# Editing a minibinder against thiamine-phosphate synthase

The starting design is a helical minibinder of 69 residues: MTSKEKAEEFLRELREALKKSSDGGDPEALLDIIDQYIEDPDPDDYDELQKAMKEFLKELRAARKRRRS

Its target is thiamine-phosphate synthase: MMLPRNRLPETDIYAVLSSSHCRGRGNVETARLLLEAGVKIIQYREKDFPSAQNYSECRAIRDLCRQHEACFIVNDDALLARSVEADGLHLGQDDIAPESARTIVGGQMLIGLSVSTAPQVDAAVNQTEVDYLGVGPIFEARTTKPDASPPGNLELLDYSLFRSKVPIVAIGGIGLENAGEVAARGRVILAMISGLIGAEDIGQRVLEIRSAIGKAHG

This is the structural model for those sequences.
């Protein structure tokens, strides 16, 4: 008898850990602070650590997430996700296909997929193995030269919200200054890296972001 | 056993499980094998196990495609 698929929490904030953006705290301490602040989705995202360090950090963070009834997601690495008993695996377009990842992670683990174009959204909504979409980057091009037309990324978010039957996570350049604008588009979870974990006081930043999200819905 | 030898045995076991199945691999059998090799892994083993898994996934896709056609 197979156990049911894990569920992505119905929540507002999806925190992405990165040791290069956390003011030197390290991933485990950053996760602890986020969880104490009430964040319910934590993704581990490291590209350059030795395998033993990734395993050790993921085990610690996964245990912390369990203590706080939070969802722990591993980026890219399906074998790592399985080995630390993560709740989910997040994949980009250049990673293994969701169907292939399912073979490694089993039937319970969430699989999320990044999409950045309308054709990618269309392809993803036809995949039964995909449990949520990461849509972005929303604001990564804000440093580009000014012109009359905004980037199409908010338009992609709107399209994704219209097309998708699975939860939508918006990512890319999101922080306190624009969280409300993103939240106003619909039922969307806001994924953040430096805009959240780069804050001097993570607890205070979580409160500020939630306030901005609440005002946008209000 | 070296990390490479462990990964070769891992791949061999996965291939054997695929060969015994008429439906392109019994998911429970494949996961049981995967779990045996990834519980508390030595860091050196981990990279070789990933290479073996990538090779197996190519074979699994091919086997499943043949059964669909």
């Amino acid at each position: 008898m197979m156990l049911p698929r894990n569920r992505l929490p119905e929540t507002d904030i999806y925190a992405v850990l990165s040791s290069s953006h956390c003011r030197g705290r390290g991933n485990v301490e950053t996760a602890r602070l986020l969880l104490e602040a009430g964040v319910k989705i934590i993704q581990y995202r490291e590209k350059d650590f030795p395998s033993a360090q990734n395993y050790s950090e993921c085990r610690a963070i996964r245990d912390l997430c369990r203590q706080h009834e939070a969802c722990f997601i591993v980026n890219d690495d399906a074998l790592l996700a399985r080995s630390v008993e993560a709740d989910g695996l997040h994949l980009g377009q250049d990673d293994i296909a969701p169907e292939s990842a399912r073979t490694i992670v089993g039937g319970q683990m969430l699989i999320g997929l990044s999409v950045s174009t309308a054709p990618q959204v269309d392809a993803a909504v036809n995949q039964t193995e995909v449990d949520y979409l990461g849509v972005g980057p929303i604001f990564e091009a804000r440093t580009t030269k000014p012109d009359a037309s905004p980037p199409g990324n908010l338009e992609l978010l709107d399209y994704s919200l219209f097309r998708s039957k699975v939860p939508i996570v918006a990512i890319g350049g999101i922080g306190l200054e624009n969280a409300g604008e993103v939240a106003a588009r619909g039922r969307v979870i806001l994924a953040m890296i430096s805009g959240l974990i780069g804050a001097e006081d993570i607890g205070q930043r979580v409160l500020e972001i939630r306030s901005a999200i609440g005002k946008a819905h209000g | 056993m070296t990390s490479k030898e462990k990964a070769e045995e891992f791949l061999r076991e996965l291939r054997e499980a695929l060969k015994k199945s008429s439906d392109g691999g019994d998911p429970e059998a494949l996961l049981d094998i995967i779990d045996q090799y990834i519980e508390d892994p030595d860091p050196d083993d981990y990279d070789e196990l990933q290479k073996a898994m990538k090779e197996f996934l190519k074979e699994l896709r091919a086997a499943r495609k043949r059964r669909r056609s």

All structures and binding outcomes here are computed predictions, not measurements.

The binder rests on its second and third helices. Its Leu31, Ile34, Ile38, Met53 and Leu57 cover a hydrophobic patch around target Leu79 and Ile104, while its Tyr46 lies against target Ser51, Leu79 and Leu80. Binder Asp35 forms a salt bridge with target Arg82, and binder Gln50 hydrogen bonds to target Asp77. All edits are to the binder.

## Trial 1

Q: Which direction does binding move with I34W and D35I?

A: Sharply downward, by prediction. Binder Ile34 originally rests on target Ile104, and Asp35 pairs with target Arg82; the variant cannot be placed reliably. Tryptophan may crowd the patch, and isoleucine cannot form a salt bridge, but their effects are not separated.

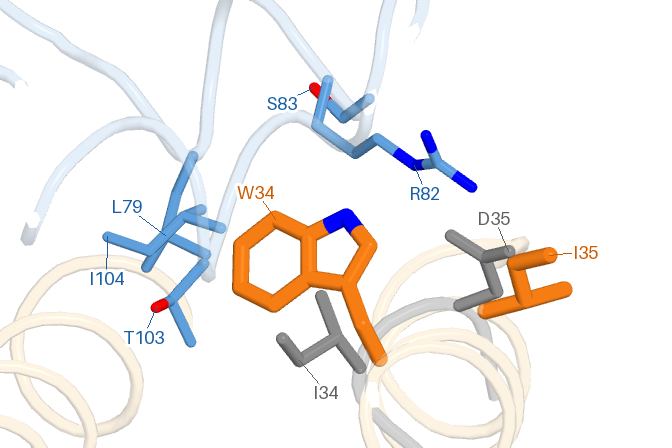
I34W and D35I overlaid on the earlier pose near target Leu79, Arg82 and Ile104, with old side chains gray, new ones orange and target residues blue. In every panel, a dashed line is a polar contact in that particular model; the text follows the consensus of the predictions, so the two can differ.

## Trial 2

Q: Are E39K and L49N together affinity-enhancing, affinity-reducing or affinity-neutral?

A: They are predicted to be strongly affinity-reducing. Binder Glu39, in a loop, has no lasting target contact, and Leu49 only grazes target Leu79, so contacts do not explain why the variant lacks a dependable pose. The charge reversal, or a polar asparagine in the third helix, may unsettle the binder itself.

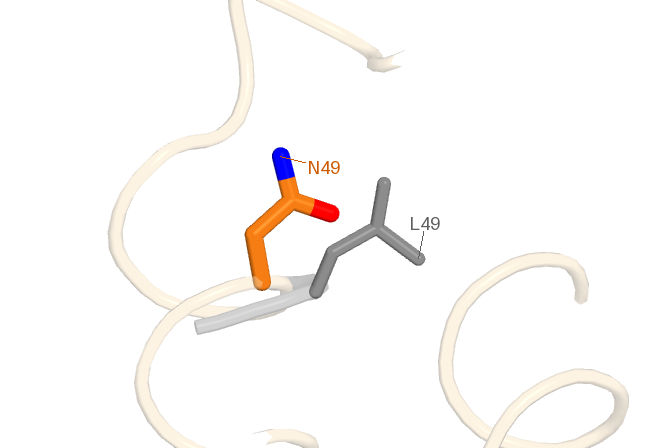
L49N overlaid on the earlier pose, with no target residue near enough to draw.

## Trial 3

Q: What would you expect D40L and L57R to do to binding strength?

A: The prediction is that they weaken it greatly. Binder Asp40 merely brushes target Tyr55 from the loop, whereas Leu57 sits on target Ile104. No clear binding position emerges after the edits. Putting a charge on the hydrophobic patch is a plausible cause, though the loop edit may contribute.

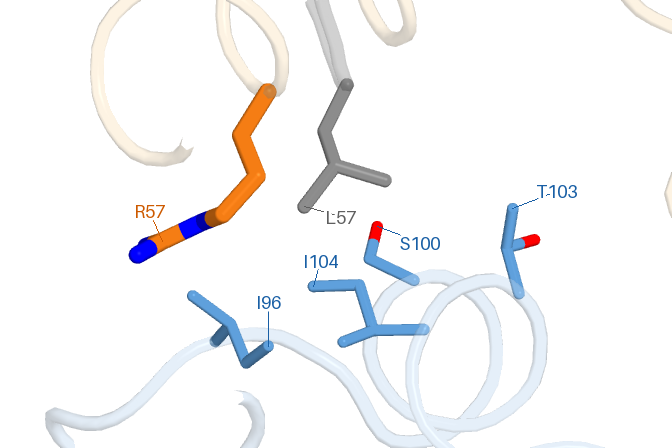
L57R beside target Ile96, Ser100, Thr103 and Ile104.

## Trial 4

Q: Does P27S help, hurt or make no difference?

A: It makes about no difference to predicted binding. Neither proline nor serine holds a steady target contact from this spot in the binder's second helix, which may explain the tolerance. The edit is not kept, and the starting design remains the best design so far.

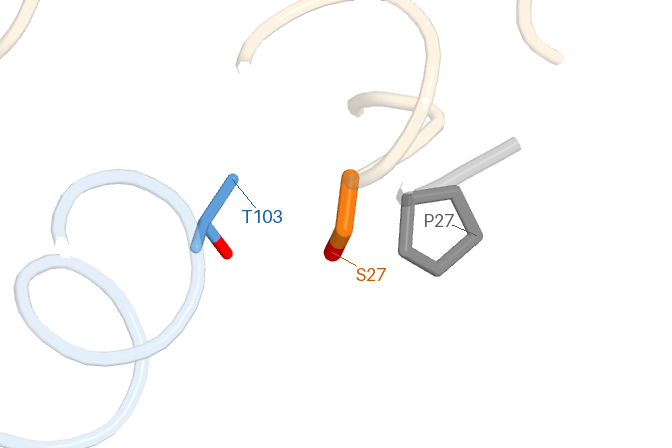
P27S near target Thr103.

## Trial 5

Q: How does P43M affect the binder's recognition of the target?

A: Predicted recognition suffers badly. Binder Pro43 touches target Ala52 from the start of the third helix, and with methionine the binder's placement becomes uncertain. Proline restricts the backbone, so it may help set the angle at which this helix leaves the loop.

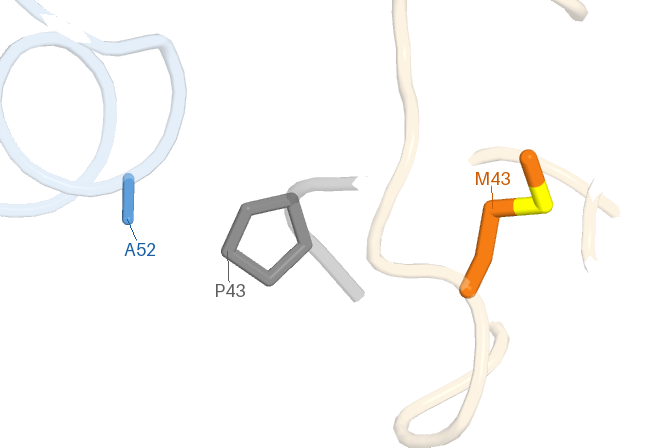
P43M overlaid on the earlier pose beside target Ala52.

## Trial 6

Q: Which way does binding move with L60Y?

A: Steeply upward, as computed. In the binder's third helix, Leu60 simply leans on target Thr103. Tyrosine lies against target Ser100 and hydrogen bonds to Thr103, suggesting that a ring with a polar tip suits this polar rim of the patch.

Other contacts shift too: binder Leu31 moves from target Gly106 to Arg82, binder Tyr46 gains target Tyr55, and binder Asp47 bonds to the backbone of target Ala52. L60Y is carried forward in the best design so far.

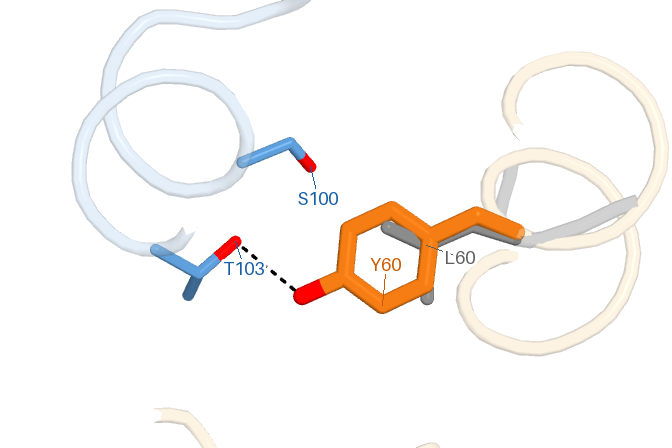
L60Y beside target Ser100 and Thr103, with the old binder overlaid on the new pose.

## Trial 7

Q: How would you categorise the effect of L31F with Y46F on affinity?

A: As a large predicted reduction. Binder Phe31 keeps leucine's contact with target Arg82, adds a backbone hydrogen bond to it, and reaches target Val105 and Gly106. Binder Phe46 stays on target Tyr55 and Ser83, but loses tyrosine's hydrogen bond to Ser83 and its contact with target Ser51. Binder Gln50 also releases target Asp77. The polar losses may outweigh the added packing, though neither edit can be blamed alone.

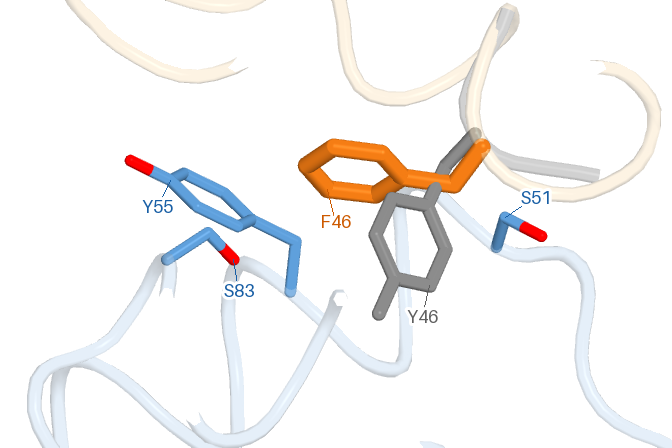
Y46F among target Ser51, Tyr55 and Ser83.

## Trial 8

Q: What, if anything, should P27Y and R64N do to the strength of binding?

A: They are expected to weaken it severely. In the best design so far, binder Pro27 rests on target Thr103, and Arg64 skims target Glu99 and Ser100. The variant has no trustworthy pose to compare. Since serine was tolerated at position 27 earlier, tyrosine's bulk is one suspect; losing the long, charged arginine is another.

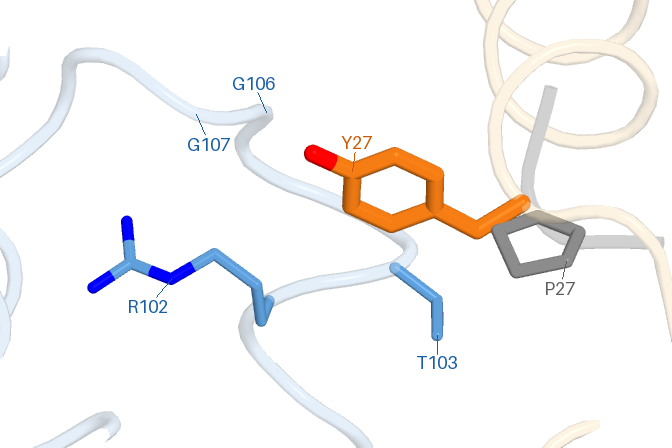
P27Y near target Arg102, Thr103, Gly106 and Gly107.

## Trial 9

Q: How does I38V rate: helpful, harmful or neutral?

A: Very harmful to predicted binding. Binder Ile38, on the second helix, lies against target Arg82 and Ser83. Valine, a carbon smaller, meets target Leu79 and Ser83 and makes a backbone hydrogen bond to the latter, but leaves Arg82. Isoleucine's extra reach may be needed to seat the helix.

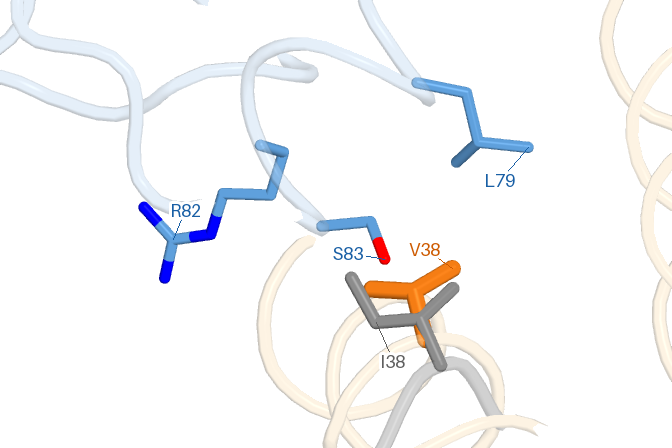
I38V facing target Leu79, Arg82 and Ser83.

## Trial 10

Q: What effect does Y46L have on how well the binder recognises the target?

A: Modelled recognition suffers. Leucine keeps binder Tyr46's contacts with target Ser51 and Tyr55, but neither touches nor bonds to target Ser83. Binder Gln50 also loses its packing against target Ser51 and Leu79. The shorter side chain probably fills this site less well.

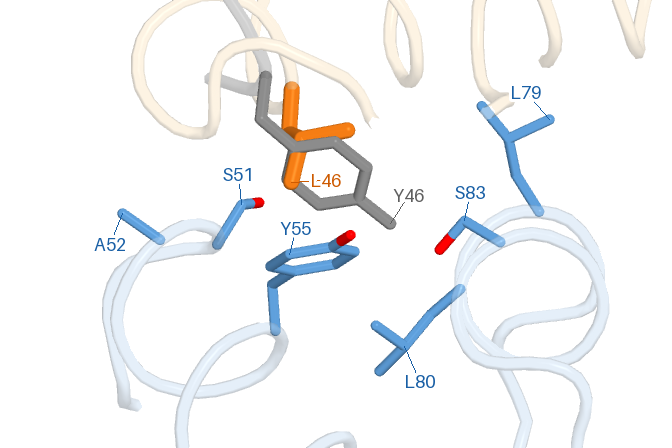
Y46L among target Ser51, Tyr55, Leu79, Leu80 and Ser83.

## Trial 11

Q: In which direction does P43V send binding?

A: Far downward, in the prediction. Proline and valine alike make only glancing contact with target Ala52, so local contacts explain little, though binder Tyr46 loses its hydrogen bond to target Ser83. Taken with the methionine result, this suggests that proline matters for backbone shape.

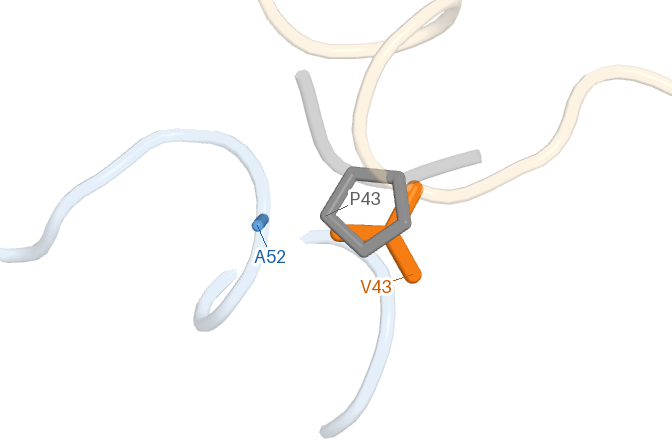
P43V next to target Ala52.

## Trial 12

Q: Does Q50R enhance affinity, reduce it or leave it alone?

A: It greatly reduces computed affinity. Binder Gln50 fits against target Ser51 and Leu79 while bonding to Asp77. Arginine forms a salt bridge with target Asp77 and a hydrogen bond to Ser51, but gives up that packing. Binder Tyr46, Asp47 and Tyr60 lose hydrogen bonds as well. Despite its complementary charge, arginine may be too long to fit without shifting the interface.

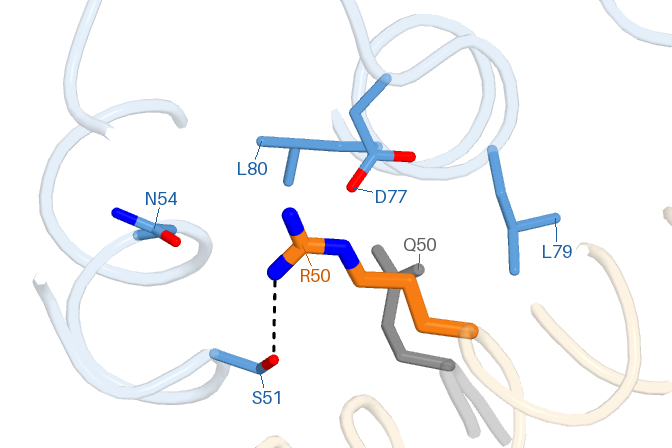
Q50R among target Ser51, Asn54, Asp77, Leu79 and Leu80.

## Trial 13

Q: What would you expect of binding strength with Q50H and R61E?

A: They are predicted to strengthen it. Binder His50 preserves glutamine's contacts with target Ser51 and Leu79 and its bond to Asp77, and now packs against Asp77 too. Binder Glu61 stays on target Ile96, like arginine, and adds a hydrogen bond to target Ser100.

Binder Leu30 and Tyr60 gain packing against target Thr103, although binder Tyr46 loses its bond to target Ser83. Each edit adds to existing contacts, so either or both could be responsible. They join L60Y in the best design so far.

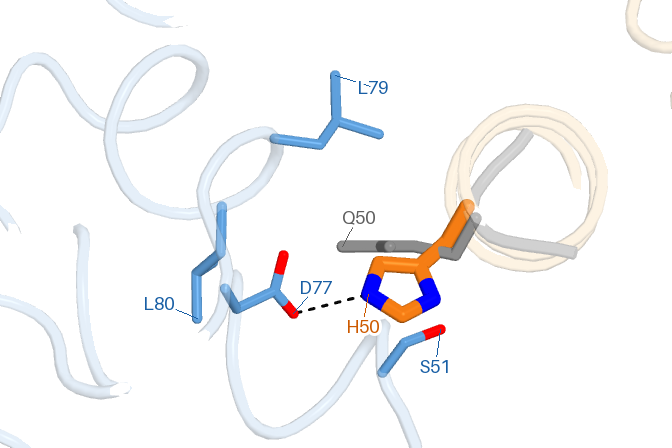
Q50H among target Ser51, Asp77, Leu79 and Leu80.

## Trial 14

Q: Do H50F and R64K help, hurt or come out neutral?

A: They hurt predicted binding. Binder Phe50 touches target Ser51, Leu79 and Leu80, but cannot make histidine's hydrogen bond to target Asp77. Binder Lys64 rests on target Glu99, giving up arginine's bond to target Ser100. Either polar loss could account for the decline.

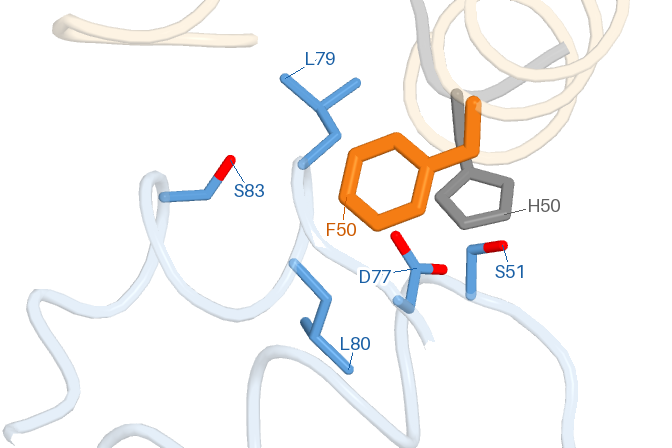
H50F near target Ser51, Asp77, Leu79, Leu80 and Ser83.

## Trial 15

Q: Can you explain what Y46H does to recognition of the target?

A: Recognition is predicted to suffer greatly. Histidine retains tyrosine's contacts with target Ser51 and Tyr55 and adds target Ala52, so its own contacts do not explain the drop. Nearby, binder Asp47 switches its bond from the backbone of target Ala52 to that of Ser51, and binder His50 stops packing against target Asp77. The smaller ring may let the helix settle less favorably.

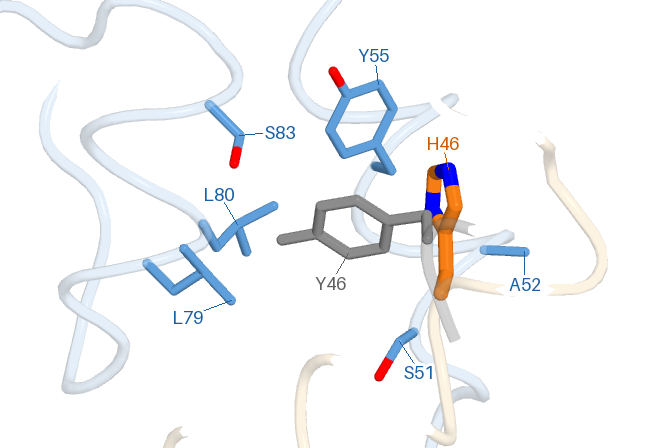
Y46H among target Ser51, Ala52, Tyr55 and Ser83.

## Trial 16

Q: Where does binding go with L30I and P41Q?

A: A long way down, as modelled. At binder position 30, leucine and isoleucine both touch target Thr103. In the binder's loop, Pro41 sits against target Tyr55, whereas glutamine only brushes target Tyr55 and Ser83. Losing a rigid proline against an aromatic ring seems the likelier cause, but neither edit is tested alone.

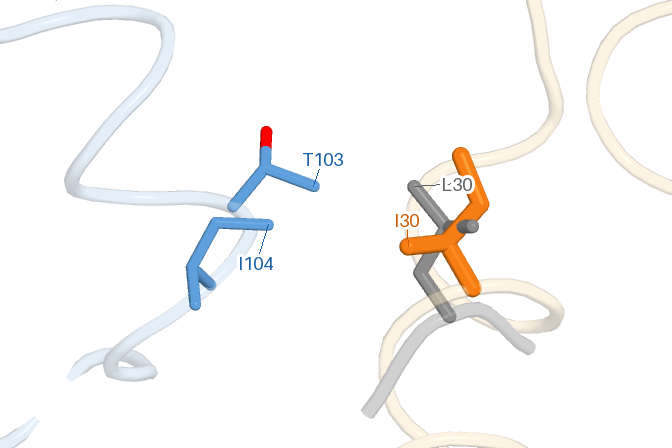
L30I beside target Thr103 and Ile104.

## The final design and what the target wants

The best design overall carries Q50H, L60Y and R61E, and is predicted to bind far better than the start: MTSKEKAEEFLRELREALKKSSDGGDPEALLDIIDQYIEDPDPDDYDELHKAMKEFLKEYEAARKRRRS

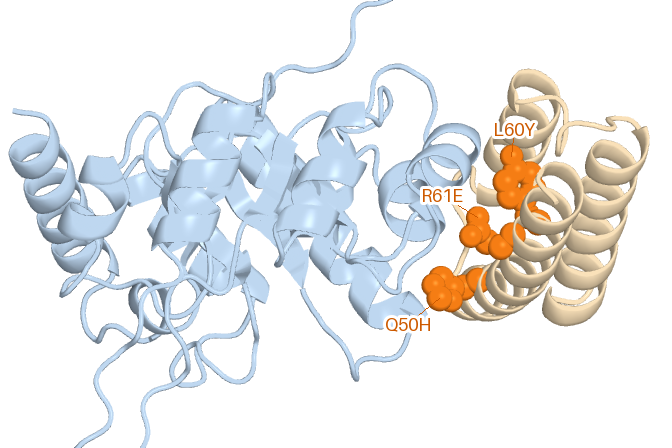
The final complex, with the target pale blue, the binder pale orange and the side chains changed by Q50H, L60Y and R61E as orange spheres.

The predictions favor a hydrophobic centre, with binder Ile34, Met53 and Leu57 covering target Leu79, Ile96 and Ile104. Beside it, target Arg82 takes packing from binder Leu31 and Ile38 and a salt bridge from binder Asp35.

At the edges, they favor side chains that both pack and hydrogen bond. The clearest case is binder Tyr60 against target Ser100 and Thr103. Binder His50, facing target Asp77, and Glu61, facing target Ser100, are favored as a pair, and binder Arg64 also bonds to that serine. Tyrosine fares best of the residues tried at binder position 46, as does proline at 43 and, less certainly, at 41.

The predictions argue against shrinking binder Ile38 or Tyr46, replacing Pro43, or placing arginine at position 50. With less certainty, because the edits came in pairs, they also discourage bulk or charge in the hydrophobic centre and the loss of the polar partners of target Asp77 and Arg82.